# Mutations in a nanobody designed against the HlyB peptidase C39 domain

The target is the peptidase C39 domain of the alpha-hemolysin translocation ATP-binding protein HlyB from Escherichia coli O157:H7.

Target sequence: MMSKCSSHNSLYALILLAQYHNITVNAETIRHQYNTHTQDFGVTEWLLAAKSIGLKAKYVEKHFSRLSIISLPALIWRDDGKHYILSRITKDSSRYLVYDPEQHQSLTFSRDEFEKLYQGKVILV

Starting nanobody, numbered sequentially: EVQLVESGGGLVQPGGSLRLSCAASGFTLSNYFMSWVRQAPGKGLEWVAVIFSRDGLTDYVDSVKGRFTISRDNAKKSLYLQMNSLRAEDTAVYYCARVLFPVRDGPNSLLDVRGQGTLVTVSS

In silico complex, binder last:
Amino acid sequence: MMSKCSSHNSLYALILLAQYHNITVNAETIRHQYNTHTQDFGVTEWLLAAKSIGLKAKYVEKHFSRLSIISLPALIWRDDGKHYILSRITKDSSRYLVYDPEQHQSLTFSRDEFEKLYQGKVILV
Amino acid sequence: EVQLVESGGGLVQPGGSLRLSCAASGFTLSNYFMSWVRQAPGKGLEWVAVIFSRDGLTDYVDSVKGRFTISRDNAKKSLYLQMNSLRAEDTAVYYCARVLFPVRDGPNSLLDVRGQGTLVTVSS
Repeated sequence: MMSKCSSHNSLYALILLAQYHNITVNAETIRHQYNTHTQDFGVTEWLLAAKSIGLKAKYVEKHFSRLSIISLPALIWRDDGKHYILSRITKDSSRYLVYDPEQHQSLTFSRDEFEKLYQGKVILV
Repeated sequence: EVQLVESGGGLVQPGGSLRLSCAASGFTLSNYFMSWVRQAPGKGLEWVAVIFSRDGLTDYVDSVKGRFTISRDNAKKSLYLQMNSLRAEDTAVYYCARVLFPVRDGPNSLLDVRGQGTLVTVSS
């Protein structure tokens, strides 16, 4: 039960994306405000949290072939809660550079690897 | 405690070479994108080079492409910048930085830790 309240890696992603956009975020306040939610922390909740700190965000569904034209960095939303910040696609589209907020590490996926994990759901910021 | 300590700066003539080193502690180097950034006198920070986590893919600002090489030794917990064919405009304090995620073509990469810097002066 307690781990579900603290497992919202999307909150850490929100803090990072806000910092990227030069929005001052009190990370302790955000974690406290949202850590007590044990129900699904879904797209609607993420968008409301972003709005509350002044981060403009929009949920879109994009076919994999359209990813090269979206604004980056963007949040790649997965229904299993394993979200990624997609920060860069190489010019030849051979590598997809992401940050994994759950594992606190930077990852590089091939095109085929990223296509398999991609579920069509993106939050633009 | 996460720490980055740069070394290897100095005075060098135009056309010369230097190798900068960055000793990292308190984290697993291969889990992060790592970068060199620099600040010329009276200027803001400029992104110089990045090395991506596991596959070693690298990228550079256009002004240093072909002259600078970023590299990493994970066993020694060290990041390097080999600087060749140095020019006066390369004069700056160079910082090693841990990058959460690089973005295309810009200073907007999010840095969460950087060192205290090492001065490189290119002058005849």

All structures and effects on binding are computed estimates that have not been tested experimentally.

## S to A at position 53

Predicted binding holds with S to A at position 53, in the binder's CDR2. Neither version can be placed reliably on the target, so there are no contacts to compare. The starting sequence remains the working design.

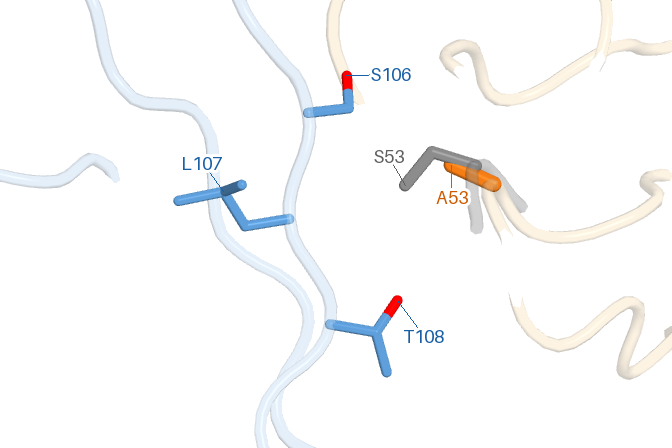
S to A at position 53 near target S106, L107 and T108, with the old side chain gray, the new one orange and target residues blue. Only one of the repeated predictions is pictured each time, with dashes for its possible hydrogen bonds; some don't hold up in repeat predictions, and the text doesn't count them.

## S to A at position 53, F to L at 101, P to F at 102

Relative to the working design, these CDR2 and CDR3 mutations make the predicted interaction neither stronger nor weaker. The binder's placement stays uncertain, and none is adopted.

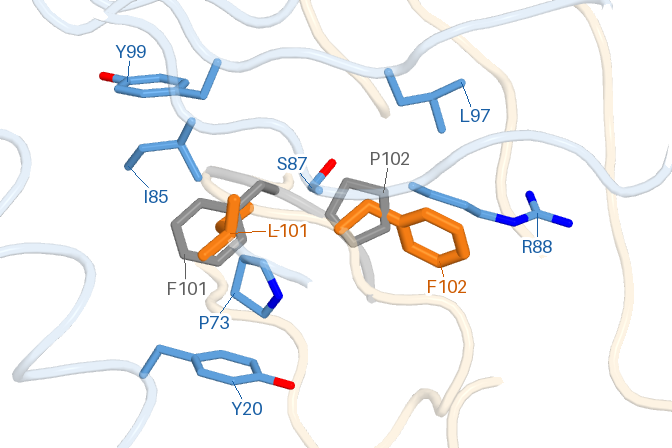
F to L at position 101 and P to F at 102, with target Y20, I85, R88 and Y99.

## L to E at position 57, P to F at 102

This variant, with an acidic residue in CDR2 and an aromatic ring in CDR3, brings no predicted gain or loss. It offers no dependable complex to interpret and is set aside.

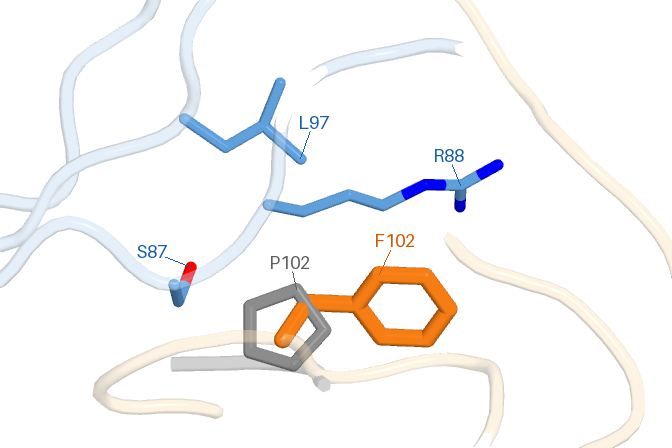
P to F at position 102, with target S87, R88 and L97.

## P to F at position 102

Judged against the working design, the modeled hold on the target is firmer with this CDR3 mutation alone. A defined complex emerges, in which binder F102 rests against target R88 and forms a backbone hydrogen bond with target S87.

Replacing proline frees the backbone and supplies an amide hydrogen, which may help the loop meet this target strand, while the ring can lie along arginine. The accompanying mutations apparently masked this benefit in the earlier combinations. The variant becomes the working design.

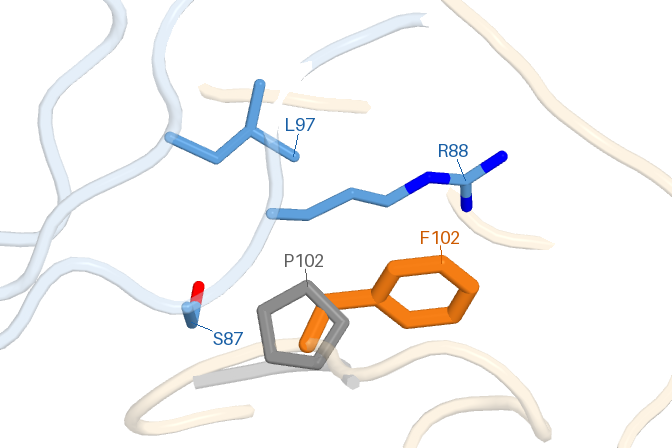
P to F at position 102 beside target S87, R88 and L97.

## F to W at position 52, S to P at 53, V to G at 103

Computed binding is about the same with these mutations. In CDR2, W52 extends the packing of F52 from target L97 to T90, R95 and T108, while P53 touches target S106 without serine's hydrogen bond. In CDR3, G103 exchanges packing against target Y20 and P73 for backbone hydrogen bonds to Y20 and R88.

Binder N31 and Y32 also lose hydrogen bonds, so gains and losses may cancel. The working design is unchanged.

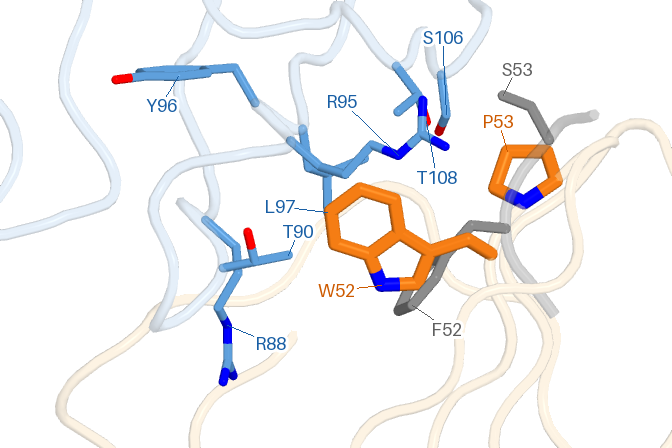
F to W at position 52 and S to P at 53, with target T90, R95, L97, S106 and T108.

## F to W at position 52

Relative to the working design, this mutation alone makes the predicted interaction slightly weaker. Either ring contacts target L97, but binder F33 loses its packing against target L97 and L107, and binder D55 loses its salt bridge to target R95. The larger indole may displace its neighbors, despite new contacts with target S106 and T108. F52 stays.

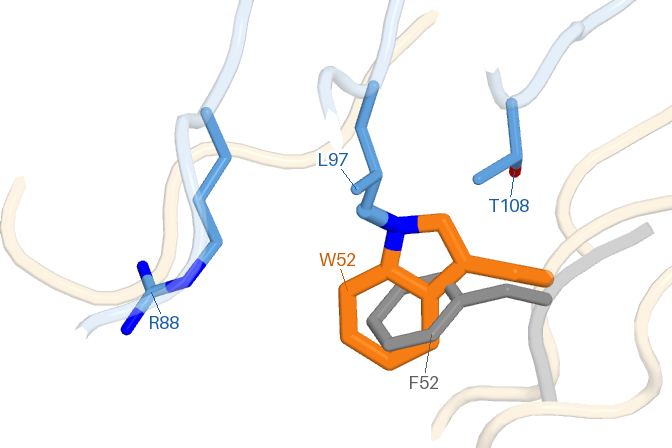
F to W at position 52, with target R88, L97 and T108.

## L to Y at position 57, F to Y at 102

The double tyrosine variant is predicted to bind better and is kept. In CDR2, L57 contacts only target R95, whereas Y57 also reaches T90 and L97. Binder Y102 preserves the contacts of F102 with target S87 and R88.

Broader coverage of the target's strands by Y57 is a plausible explanation, although neither mutation is tested separately.

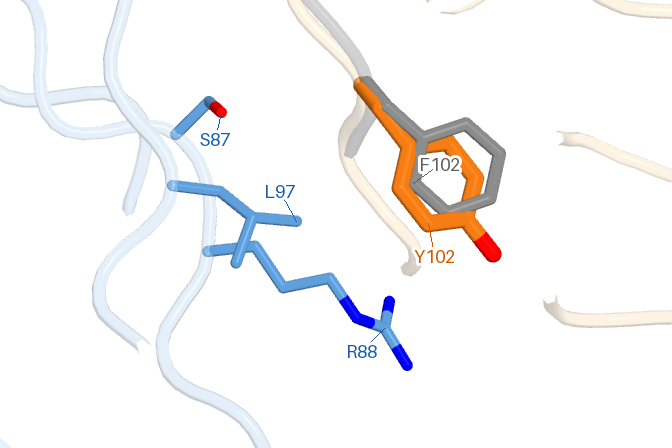
F to Y at position 102, with target S87, R88 and L97.

## F to S at position 101

Judged against the working design, this variant's predicted hold is far looser. In CDR3, F101 sits against target L16, Y20, P73, I85, S87 and Y99, a largely hydrophobic patch where a helix meets the strands. With S101, the complex is no longer well defined. Serine is probably too small and polar to cover this surface, and it is rejected.

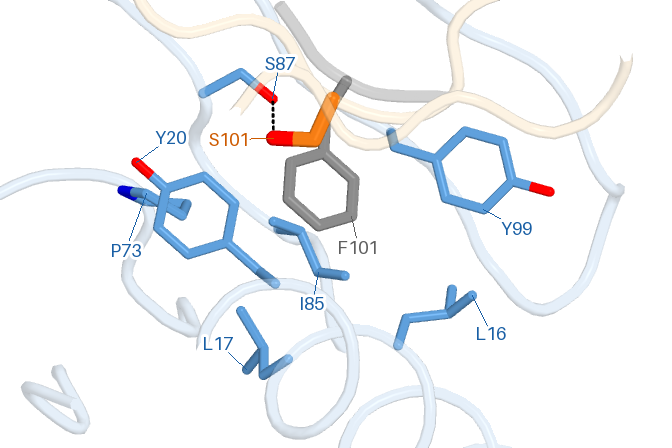
F to S at position 101, with target L16, Y20, P73, I85 and Y99.

## F to D at position 101

Predicted binding worsens sharply with aspartate at the same position. The extensive packing of binder F101 again gives way to an uncertain placement. Burying a carboxylate in a mostly nonpolar patch would likely be costly, and the mutation is discarded.

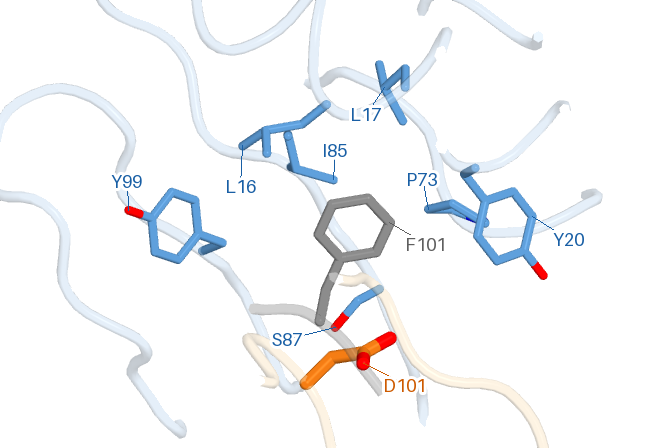
F to D at position 101, with target L16, Y20, P73, I85 and Y99.

## V to G at position 103, R to S at 104

Relative to the working design, these CDR3 mutations leave the computed interaction neither stronger nor weaker. Binder G103 gives up valine's contacts with target Y20 and P73 but forms a backbone hydrogen bond to R88. Binder S104 only grazes target R88, against which R104 had packed.

These side chains thus seem less critical than that at position 101. Neither mutation is carried forward.

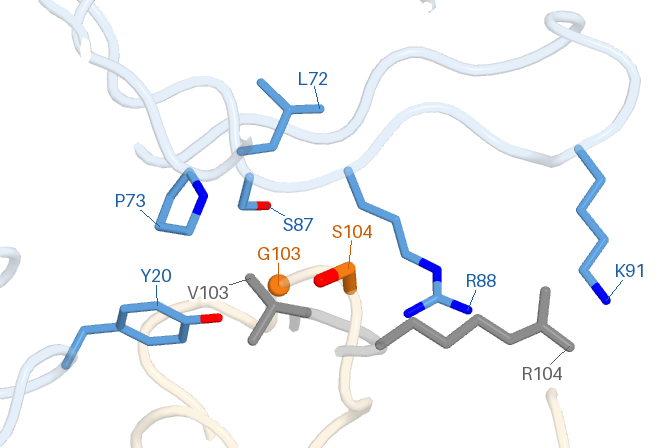
V to G at position 103 and R to S at 104, with target Y20, L72, P73 and R88.

## F to L at position 101

The leucine variant is expected to bind better and becomes the working design. Binder L101 retains packing against target I85 and Y99 but lacks the ring's other contacts, while binder L110 gains contact with target Y20.

The smaller footprint at position 101 does not itself explain the improvement. Together with serine and aspartate, leucine suggests that the site favors a sizable nonpolar group, which need not be aromatic.

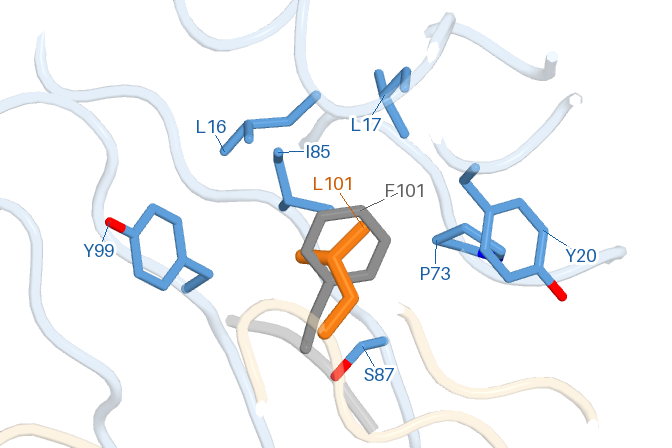
F to L at position 101, with target L16, Y20, I85 and Y99.

## S to A at position 53, R to N at 54, D to G at 105

Judged against the working design, this variant's modeled hold is firmer. In CDR2, S53 has no consistent partner at this stage, whereas A53 packs against target S106 and forms a backbone hydrogen bond to T108. Binder R54 bonds to target Q105 and S106; N54 instead bonds to both the backbone and side chain of T108. CDR3 position 105 only brushes target R88 before and after.

The shorter CDR2 side chains may let the loop settle along this target strand, but individual contributions are unresolved. All three mutations are kept.

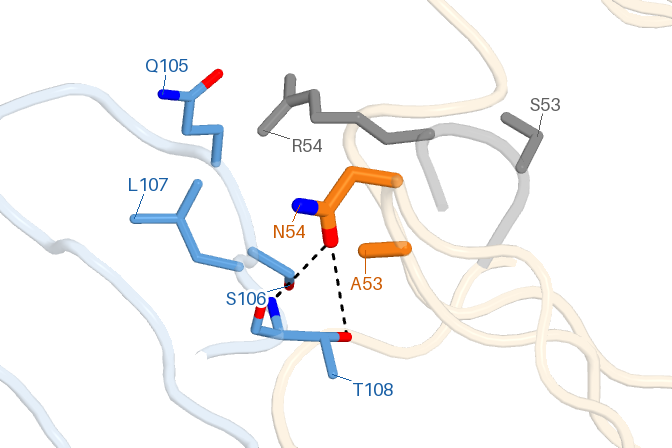
S to A at position 53 and R to N at 54, with target Q105, S106, L107 and T108.

## Y to F at position 102, N to D at 108

Predicted binding holds with these CDR3 mutations. Binder F102 contacts target S87, R88 and L97 just as Y102 does, suggesting that the hydroxyl matters little. Binder D108 forms a backbone hydrogen bond to target Y20, which N108 only skims, and binder D59 gains a salt bridge to target R88. These additions yield no clear advantage, and the working design stands.

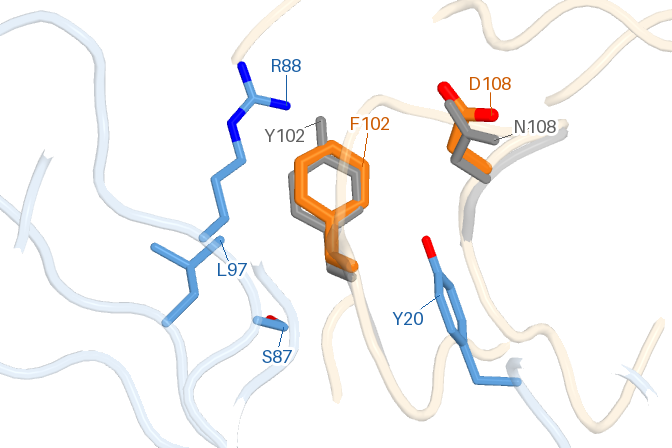
Y to F at position 102 and N to D at 108, with target Y20, S87, R88 and L97.

## F to H at position 33, V to G at 103, N to D at 108

Relative to the working design, this combination makes the predicted interaction weaker. In CDR1, H33 contacts target L97 and S106 as F33 does. Binder G103 loses valine's packing against target Y20 and P73 and its backbone bond to R88. Binder D108 again bonds to target Y20, but binder N54 loses its hydrogen bonds to target T108.

The more polar histidine may suit target L97 less well. Both other mutations appeared in neutral variants, which casts suspicion on H33 without isolating it. The variant is dropped.

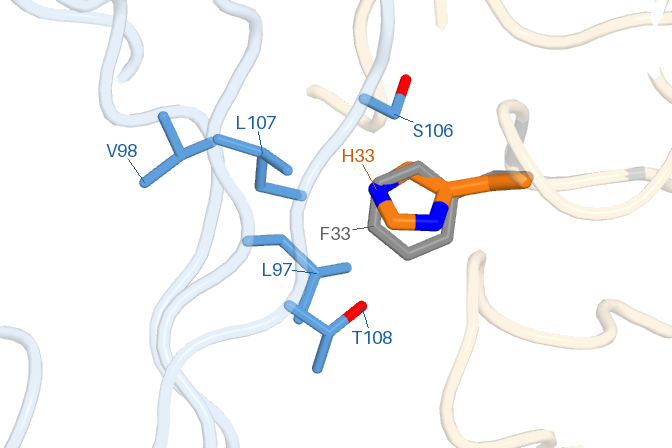
F to H at position 33, with target L97, S106 and L107.

## Y to N at position 32, Y to W at 102, L to Y at 110

This variant is predicted to bind worse and is not kept. In CDR1, Y32 bonds to the backbone of target H104 and lies against Q105, whereas N32 scarcely reaches target S106. In CDR3, W102 preserves the existing contacts. Binder Y110 keeps leucine's contact with target Q19, adding packing against Y20 and hydrogen bonds to the backbones of Q19, Y20 and H21.

Elsewhere, binder N54 loses a bond to target T108, and binder L101 parts from target Y99. Losses along the strands may outweigh the gains near the helix, though no single mutation can be blamed.

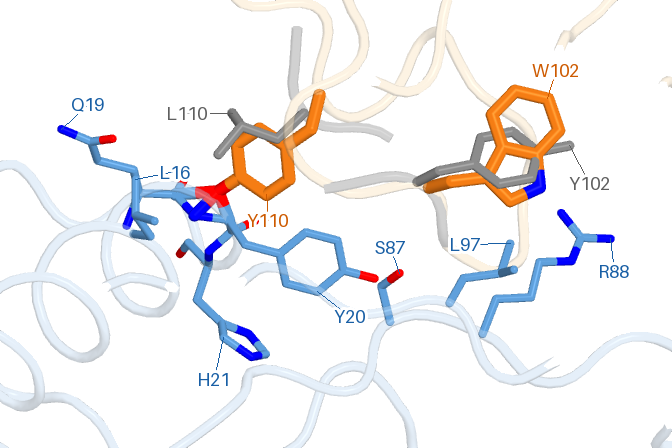
L to Y at position 110 and Y to W at 102, with target Q19, Y20, H21, R88 and L97.

## Final design

The best design carries A53, N54, Y57, L101, Y102 and G105. It is predicted to bind far better than the starting nanobody, with moderate confidence in the modeled interface.

Final sequence: EVQLVESGGGLVQPGGSLRLSCAASGFTLSNYFMSWVRQAPGKGLEWVAVIFANDGYTDYVDSVKGRFTISRDNAKKSLYLQMNSLRAEDTAVYYCARVLLYVRGGPNSLLDVRGQGTLVTVSS

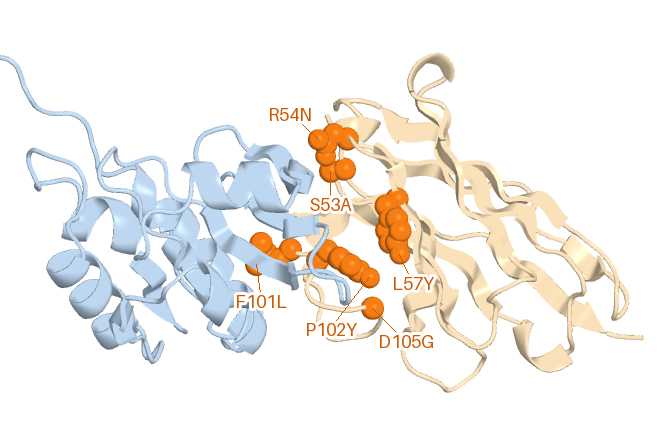
The final complex, with the target pale blue, the binder pale orange and side chains that differ from the start as orange spheres.

## What the predictions favor

In the binder's CDR3, the predictions favor a sizable hydrophobic residue at position 101, with leucine against target I85 and Y99 the best of those tried. Position 102 favors phenylalanine or tyrosine against target R88 and L97, with a backbone free to bond to S87. Positions 103 and 104 appear more tolerant.

In CDR2, the favored combination places small A53 and hydrogen-bonding N54 along target S106 to T108. Aromatic F52 and Y57 cover the surface around target R95, which pairs with acidic binder D55. In CDR1, N31 and Y32 supply hydrogen bonds to target H104 to S106, while binder F33 covers target L97.

The clearest things to avoid are serine or aspartate at binder position 101, followed by proline at 102. Tryptophan at 52 is slightly unfavorable alone, and combinations that place more polar residues at 32 or 33 also fare worse. Extra contacts at the periphery do not reliably improve predicted binding, particularly when packing and hydrogen bonds along the target's strands are lost.